Designing a minibinder against chromosomal protein MC1

A surface rich in arginine and lysine, interspersed with acidic and nonpolar residues, poses a chemical problem: a binder must accommodate charges that water already solvates well while covering the hydrophobic groups between them. Such was the site on chromosomal protein MC1 from Halobacteria, approached here with a 66-residue helical minibinder. All structures and binding effects described are computed estimates that only experiments could confirm.

Target sequence: MVREDGKRNFVMLEDGEKTKQFTGEMPRQAALKAARRLDGYESYDSESDAEADPTEIRLLERGTDRVHIYHAWAWEDTAPNTKPGWMKENNVSSVMRGNVSKQRIEHTDT

Starting binder: SIERALRSGDSDDLLVAAGDVVEGFGPEAARRILRALDRDDTERTMSTNTITLINELYLNLDYYDQ

A model of the two together, with the target as the first chain:
């Protein structure tokens, strides 16, 4: 199902059950949101360590039969000395970063 | 600039470049860049630096849209 503004809606599937919803311009945006909210990634402080233990994310695109499959990892990164304005204005000292690798699209019959 | 940050591949430079796009040219400019870069048919050929830029643009855009 596509929103009026062109953003798409995705539902994360865990053991075949619908759980969290994410919006995005593209499936990658939704996958990145999902990656940053996975509980197991809070213990990593570098991408290298996180990438060694990726998690599969399955995103059903609502209004379609497409399930977008990503491998995802996330880590907590110290904010750079040179910061974008929103980090400076909000005194952000660290940020949860994520990355994803697209694997495939699976199709449901439901 | 985006071009310099992509050549360096430094994640801090890419974060700042992505932030400059959203703050300087606005979120719609960032969306147009993302539509050009983040395509299903180019994902297998994207460089690590391009992927990082895409991720940083999404991060900045997600914050701006809150």

In the starting model, binder helix 4 lay across target residues R28, L32, R36, W86 and R97. Helix 2 faced the target's P80–P84 loop, while helix 3 and the following loop reached target E25, R28 and K102. Each variant carried mutations in the binder and was compared with the incumbent, the best design up to that point.

1. When L15R was introduced into the starting design, predicted binding improved. The helix 2 leucine had rested on target P80 and P84; arginine instead lay along target R97, which binder L59 now also touched. Neighboring positive charges would ordinarily repel, so the added packing may have outweighed that cost. L15R was carried forward.

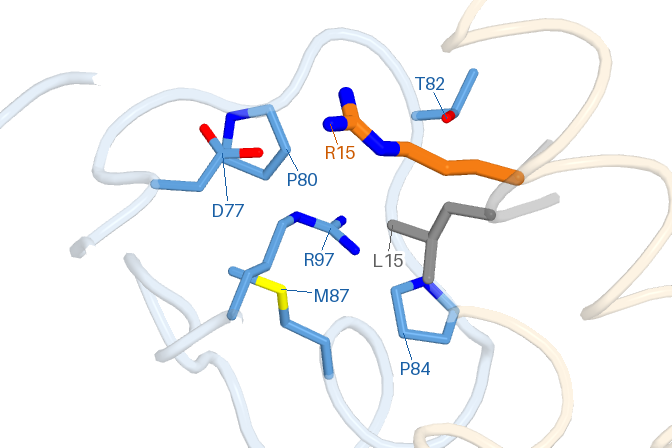
L15R near target D77, P80, P84 and R97, with the old side chain gray, the new one orange and target residues blue. Only one of the repeated predictions is pictured each time, with dashes for its possible hydrogen bonds; the discussion ignores those that don't recur across predictions.

2. With Y63M and D65W, the modelled association seemed to deteriorate. In helix 4, methionine preserved tyrosine's contact with target W86, while tryptophan lost aspartate's marginal contact with target K7 and found no replacement. Removing either the aromatic ring or the negative charge could have been responsible. The incumbent stayed.

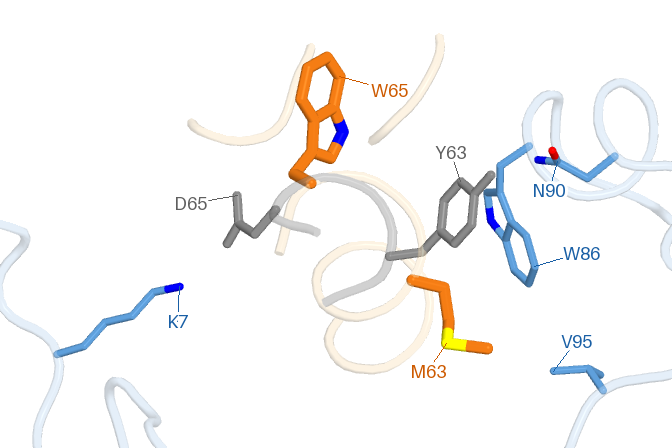
Y63M and D65W with target K7, W86, N90 and V95.

3. Predicted binding after I51Y and L59W was greatly reduced, and the binder could no longer be placed reliably. In helix 4, I51 had only grazed target R28 and N99, whereas L59 had nestled against target R36 and R97. The larger rings may not have fitted, although neither was tested alone.

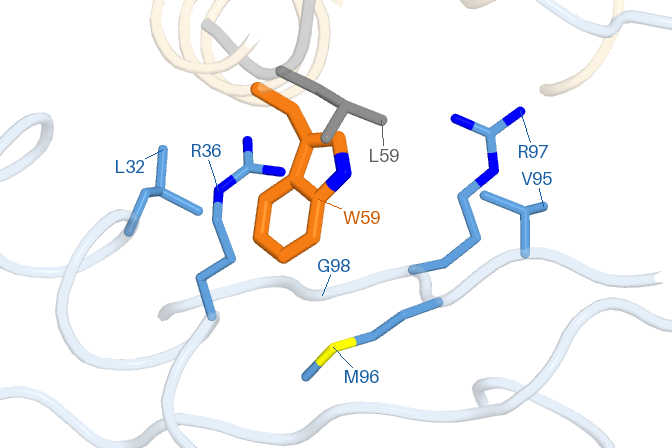
L59W among target L32, R36, V95 and R97.

4. The D12N and R31M variant probably bound more strongly, according to the prediction. In helix 2, asparagine retained little of aspartate's hydrogen-bonded contact with target N81. In helix 3, methionine exchanged a salt bridge to target E25 for packing against E25 and M26, and removed a positive charge near target K7. Relief of that repulsion may have helped, but the individual contributions were unresolved. Both mutations joined the incumbent.

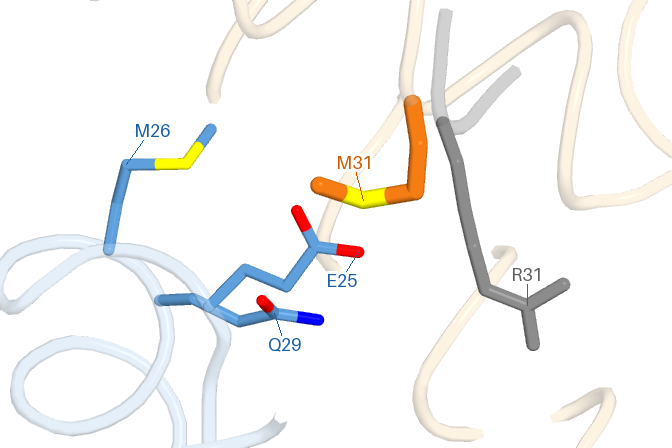
R31M beside target E25, M26 and Q29.

5. Computed binding after R15Y and D38N was much weaker, with no dependable placement of the binder. In the incumbent, R15 formed a salt bridge with target D77 and touched T82 and R97, while binder loop residue D38 leaned against target R28. Both mutations removed a charge near an oppositely charged partner, so either could have mattered.

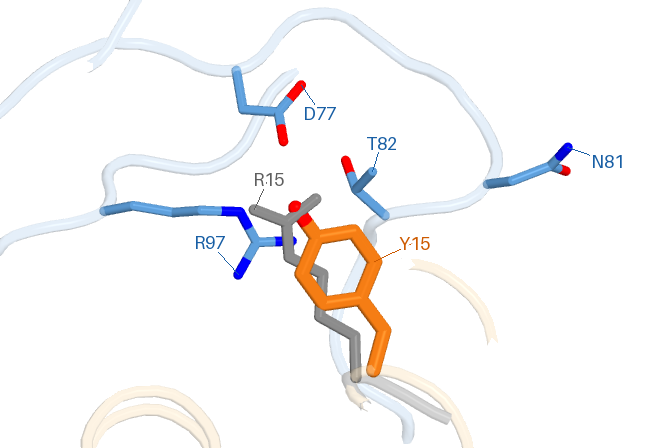
R15Y with target D77, T82 and R97, the variant superimposed on the earlier design's pose.

6. R15Y combined with R39P was expected to weaken binding severely. Tyrosine found contacts with target P84, M87 and R97 but could not reproduce the salt bridge to D77. Binder loop position 39 made no lasting contact as either arginine or proline. The incumbent was retained.

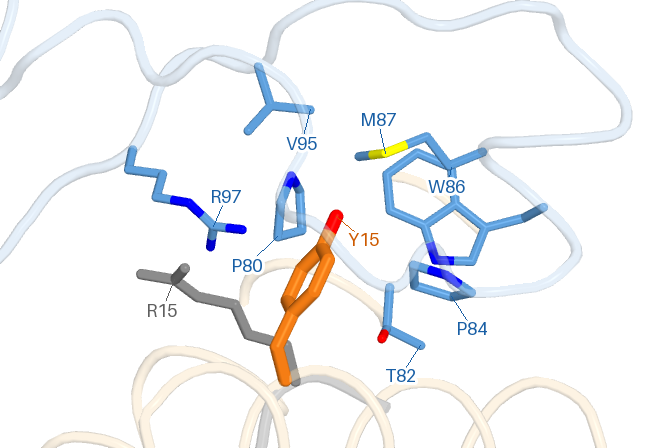
R15Y near target P84, M87 and R97.

7. When R39P alone was introduced, predicted binding weakened. Although this position stayed off the target, binder D40 lost its salt bridge to target K102 and binder E43 lost its hydrogen bond to that residue's backbone. Proline's restricted geometry may have distorted the loop. The loss was smaller than in the preceding variant, suggesting that R15Y had imposed a cost of its own.

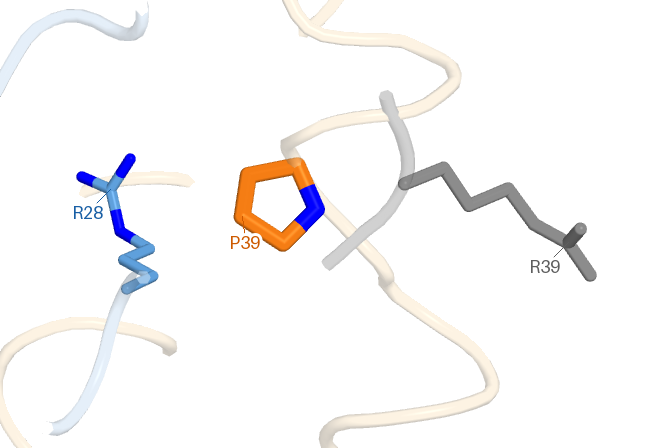
R39P and target R28, with the old binder superimposed on the new pose.

8. With V22W and D62Y, the computed association seemed to deteriorate sharply. Position 22 in helix 2 engaged the target neither before nor after. In helix 4, tyrosine still lay against target K33 and R36, but aspartate's salt bridges to R36 and R37 were gone. The missing charge was a plausible cause, though V22W might have disturbed the binder itself.

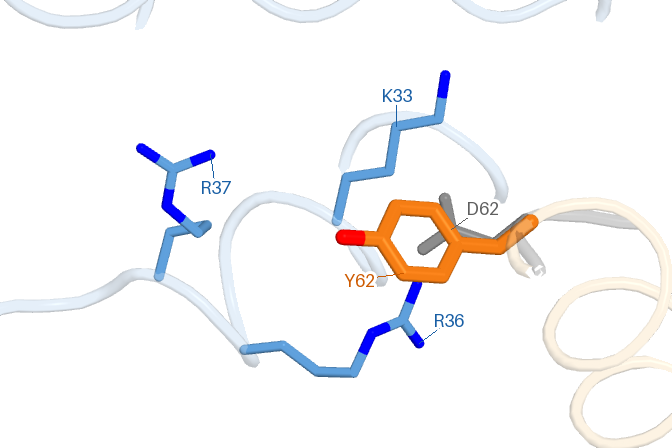
D62Y facing target K33, R36 and R37.

9. Predicted binding after D62Q was greatly reduced. Glutamine kept the packing against target K33 and R36 and hydrogen-bonded to R36, yet the salt bridges disappeared, as did the distant one between binder R15 and target D77. This single mutation suggested that a neutral polar group could not replace a carboxylate beside these basic residues.

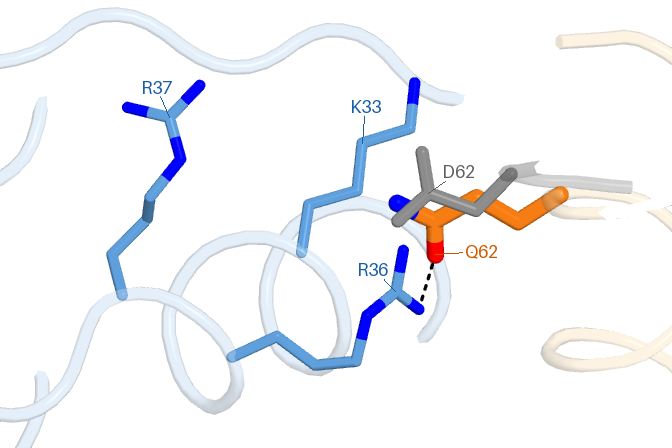
D62Q facing target K33, R36 and R37.

10. The N60S variant probably bound less strongly in the model. The helix 4 asparagine had brushed target P84 and W86, and serine only skimmed W86. A smaller polar group may have covered this nonpolar patch less well, although such faint contacts explained little.

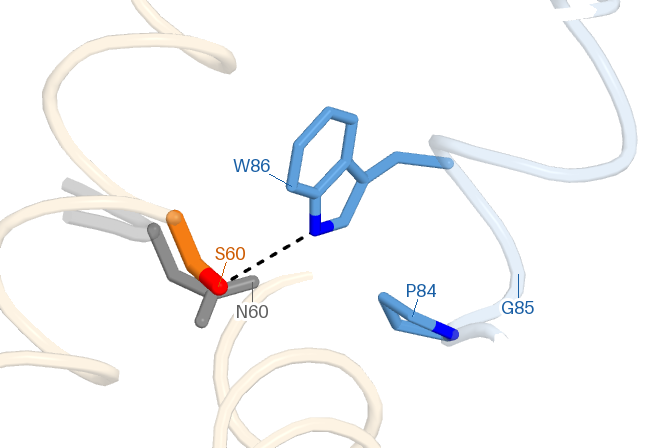
N60S near target P84, G85 and W86.

11. Computed binding after N60V was stronger. Valine replaced asparagine's glancing contacts with packing against target P80. Considered alongside serine, this suggested that the position suited a nonpolar side chain, which could cover the proline ring without burying unsatisfied polar groups. N60V was carried forward.

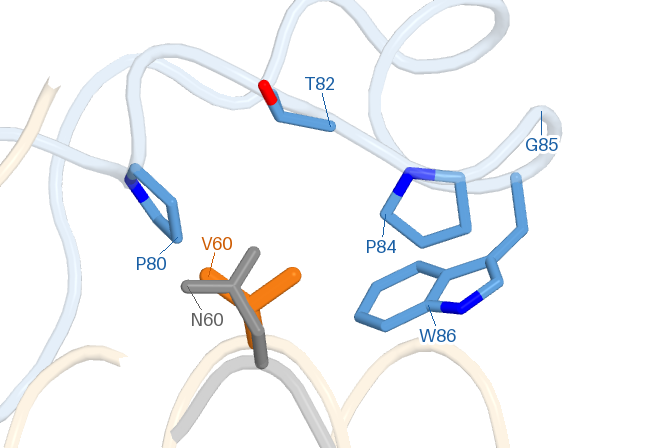
N60V near target P80, P84 and W86.

12. Y63A was expected to weaken binding drastically. In the updated incumbent, this tyrosine touched target P80, P84, W86, M87 and V95, and its backbone hydrogen-bonded to W86. Alanine maintained none of this, and the binder moved, losing its salt bridges to target D77 and R97. The ring apparently anchored helix 4 in a hydrophobic patch.

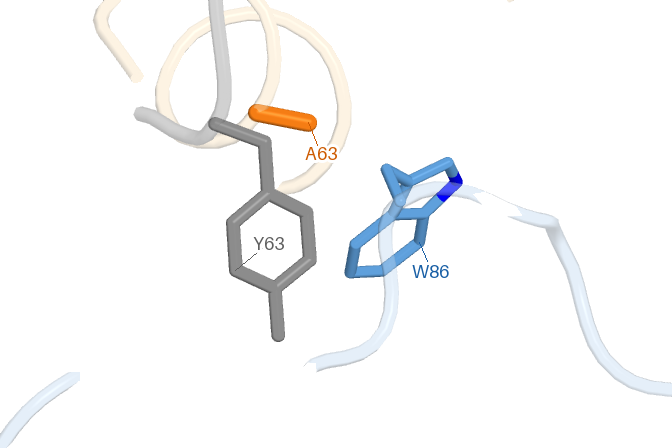
Y63A and target W86, with the old binder superimposed on the new pose.

13. When N55L was introduced, predicted binding was essentially unchanged. The helix 4 asparagine had hydrogen-bonded to target R28 and N99 and touched L32; leucine simply rested against L32 and N99. Either packing compensated or the hydrogen bonds were worth little. The incumbent kept N55.

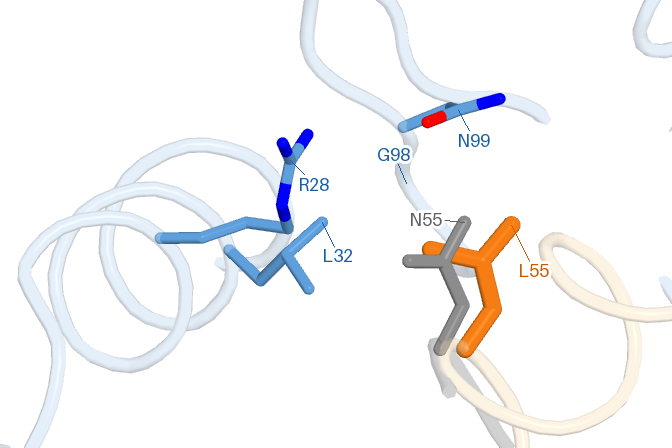
N55L among target R28, L32 and N99.

14. With I51L, the modelled association seemed to hold. Isoleucine had made slight contact with target R28 and N99, and leucine only with R28. Exchanging similar side chains at the edge of the interface evidently mattered little, and I51 remained.

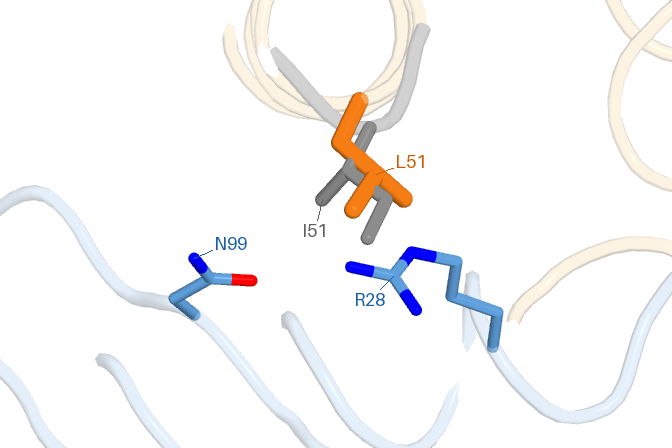
I51L near target R28 and N99.

15. Predicted binding after E43T and E56Y was greatly reduced. Binder loop residue E43 had formed a salt bridge with target R28 and a hydrogen bond to the K102 backbone, while E56 in helix 4 had paired with target R97. Neither replacement engaged the target, and the binder settled differently. The lost ion pairs probably mattered, in unknown proportions.

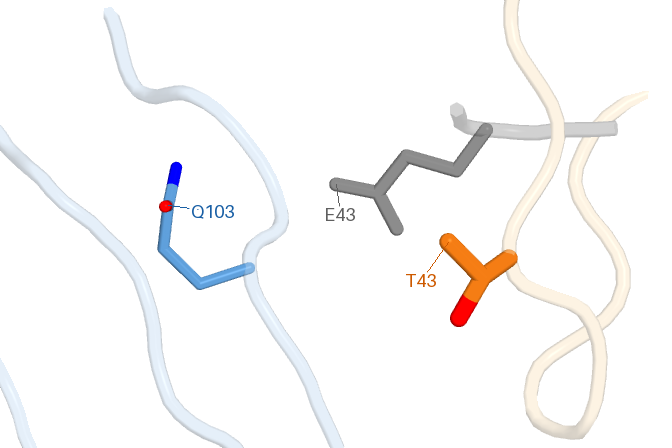
E43T and target Q103, with the old binder superimposed on the new pose.

16. The E43W and L59A variant probably bound far less strongly, by the computed estimate. Tryptophan only grazed target R28 and K102, surrendering glutamate's polar interactions. Alanine hardly reached target R36 and R97, and lost leucine's contact with P80. Charge pairing and packing were sacrificed together, so their costs could not be separated.

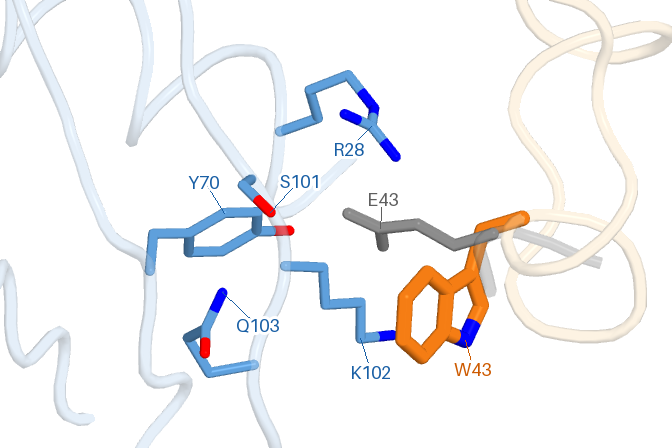
E43W near target R28, Y70 and K102.

17. Computed binding after N55E was about the same. Glutamate gave up the hydrogen bonds to target R28 and N99 and only brushed L32, R97 and G98, forming no salt bridge. As with leucine, the position appeared tolerant, and an added negative charge brought no evident benefit. The mutation was not kept.

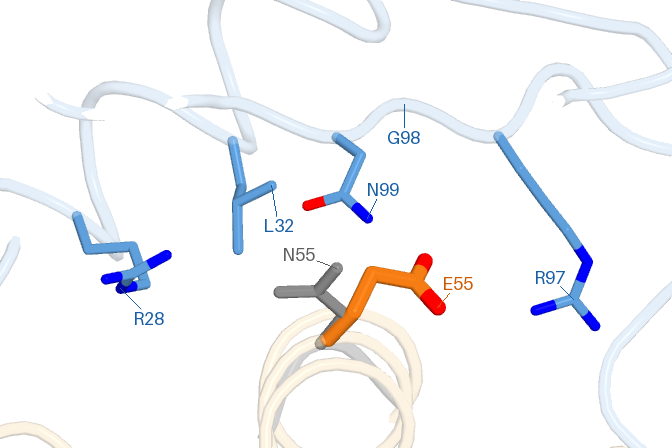
N55E among target R28, L32, R97 and N99.

18. E56R together with V60T was expected to weaken binding substantially. Arginine turned the salt bridge with target R97 into a meeting of like charges, while the more polar threonine touched target W86 instead of P80, and the binder was repositioned. Repulsion offered a likely explanation, but the loss of valine could also have contributed.

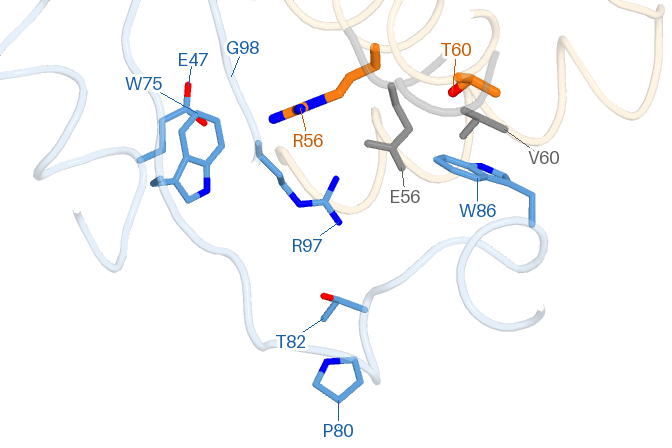
E56R and V60T with target P80, W86 and R97.

The best design overall was variant 11, which combined D12N, L15R, R31M and N60V. It was predicted to bind far better than the starting design, with a confidently modelled interface.

Final binder: SIERALRSGDSNDLRVAAGDVVEGFGPEAAMRILRALDRDDTERTMSTNTITLINELYLVLDYYDQ

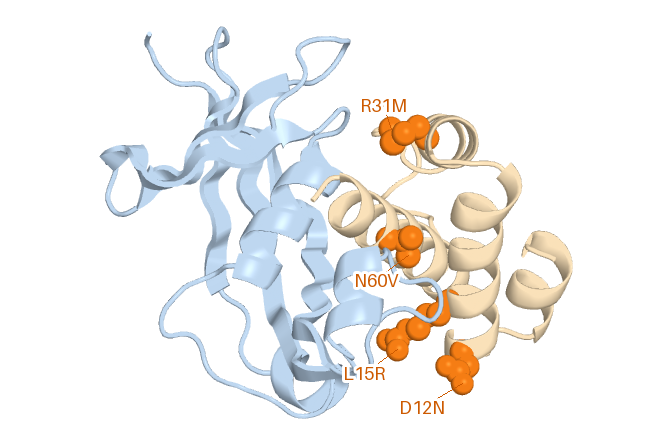
The final complex, with the target pale blue, the binder pale orange and side chains that differ from the start shown as orange spheres.

Against this target, the predictions favored a hydrophobic anchor supported by well-placed charges. The clearest requirements were a large ring at binder position 63, tyrosine here, against the target patch around W86, and aspartate at 62 beside target R36. A compact nonpolar residue at 60 suited target P80, and arginine at 15 suited target D77 and R97. Paired mutations gave less direct support for glutamates at binder 43 and 56, facing target R28 and R97, leucine at 59, and methionine at 31 together with asparagine at 12.

Binder position 55 tolerated varied chemistry, and 51 accepted a conservative exchange. The predictions argued against neutralizing the acids that paired with target arginines, shrinking residue 63, or placing serine at 60 or proline at 39. More tentatively, they also disfavored tyrosine at 15, a positive charge at 56, and much larger or smaller side chains at 59.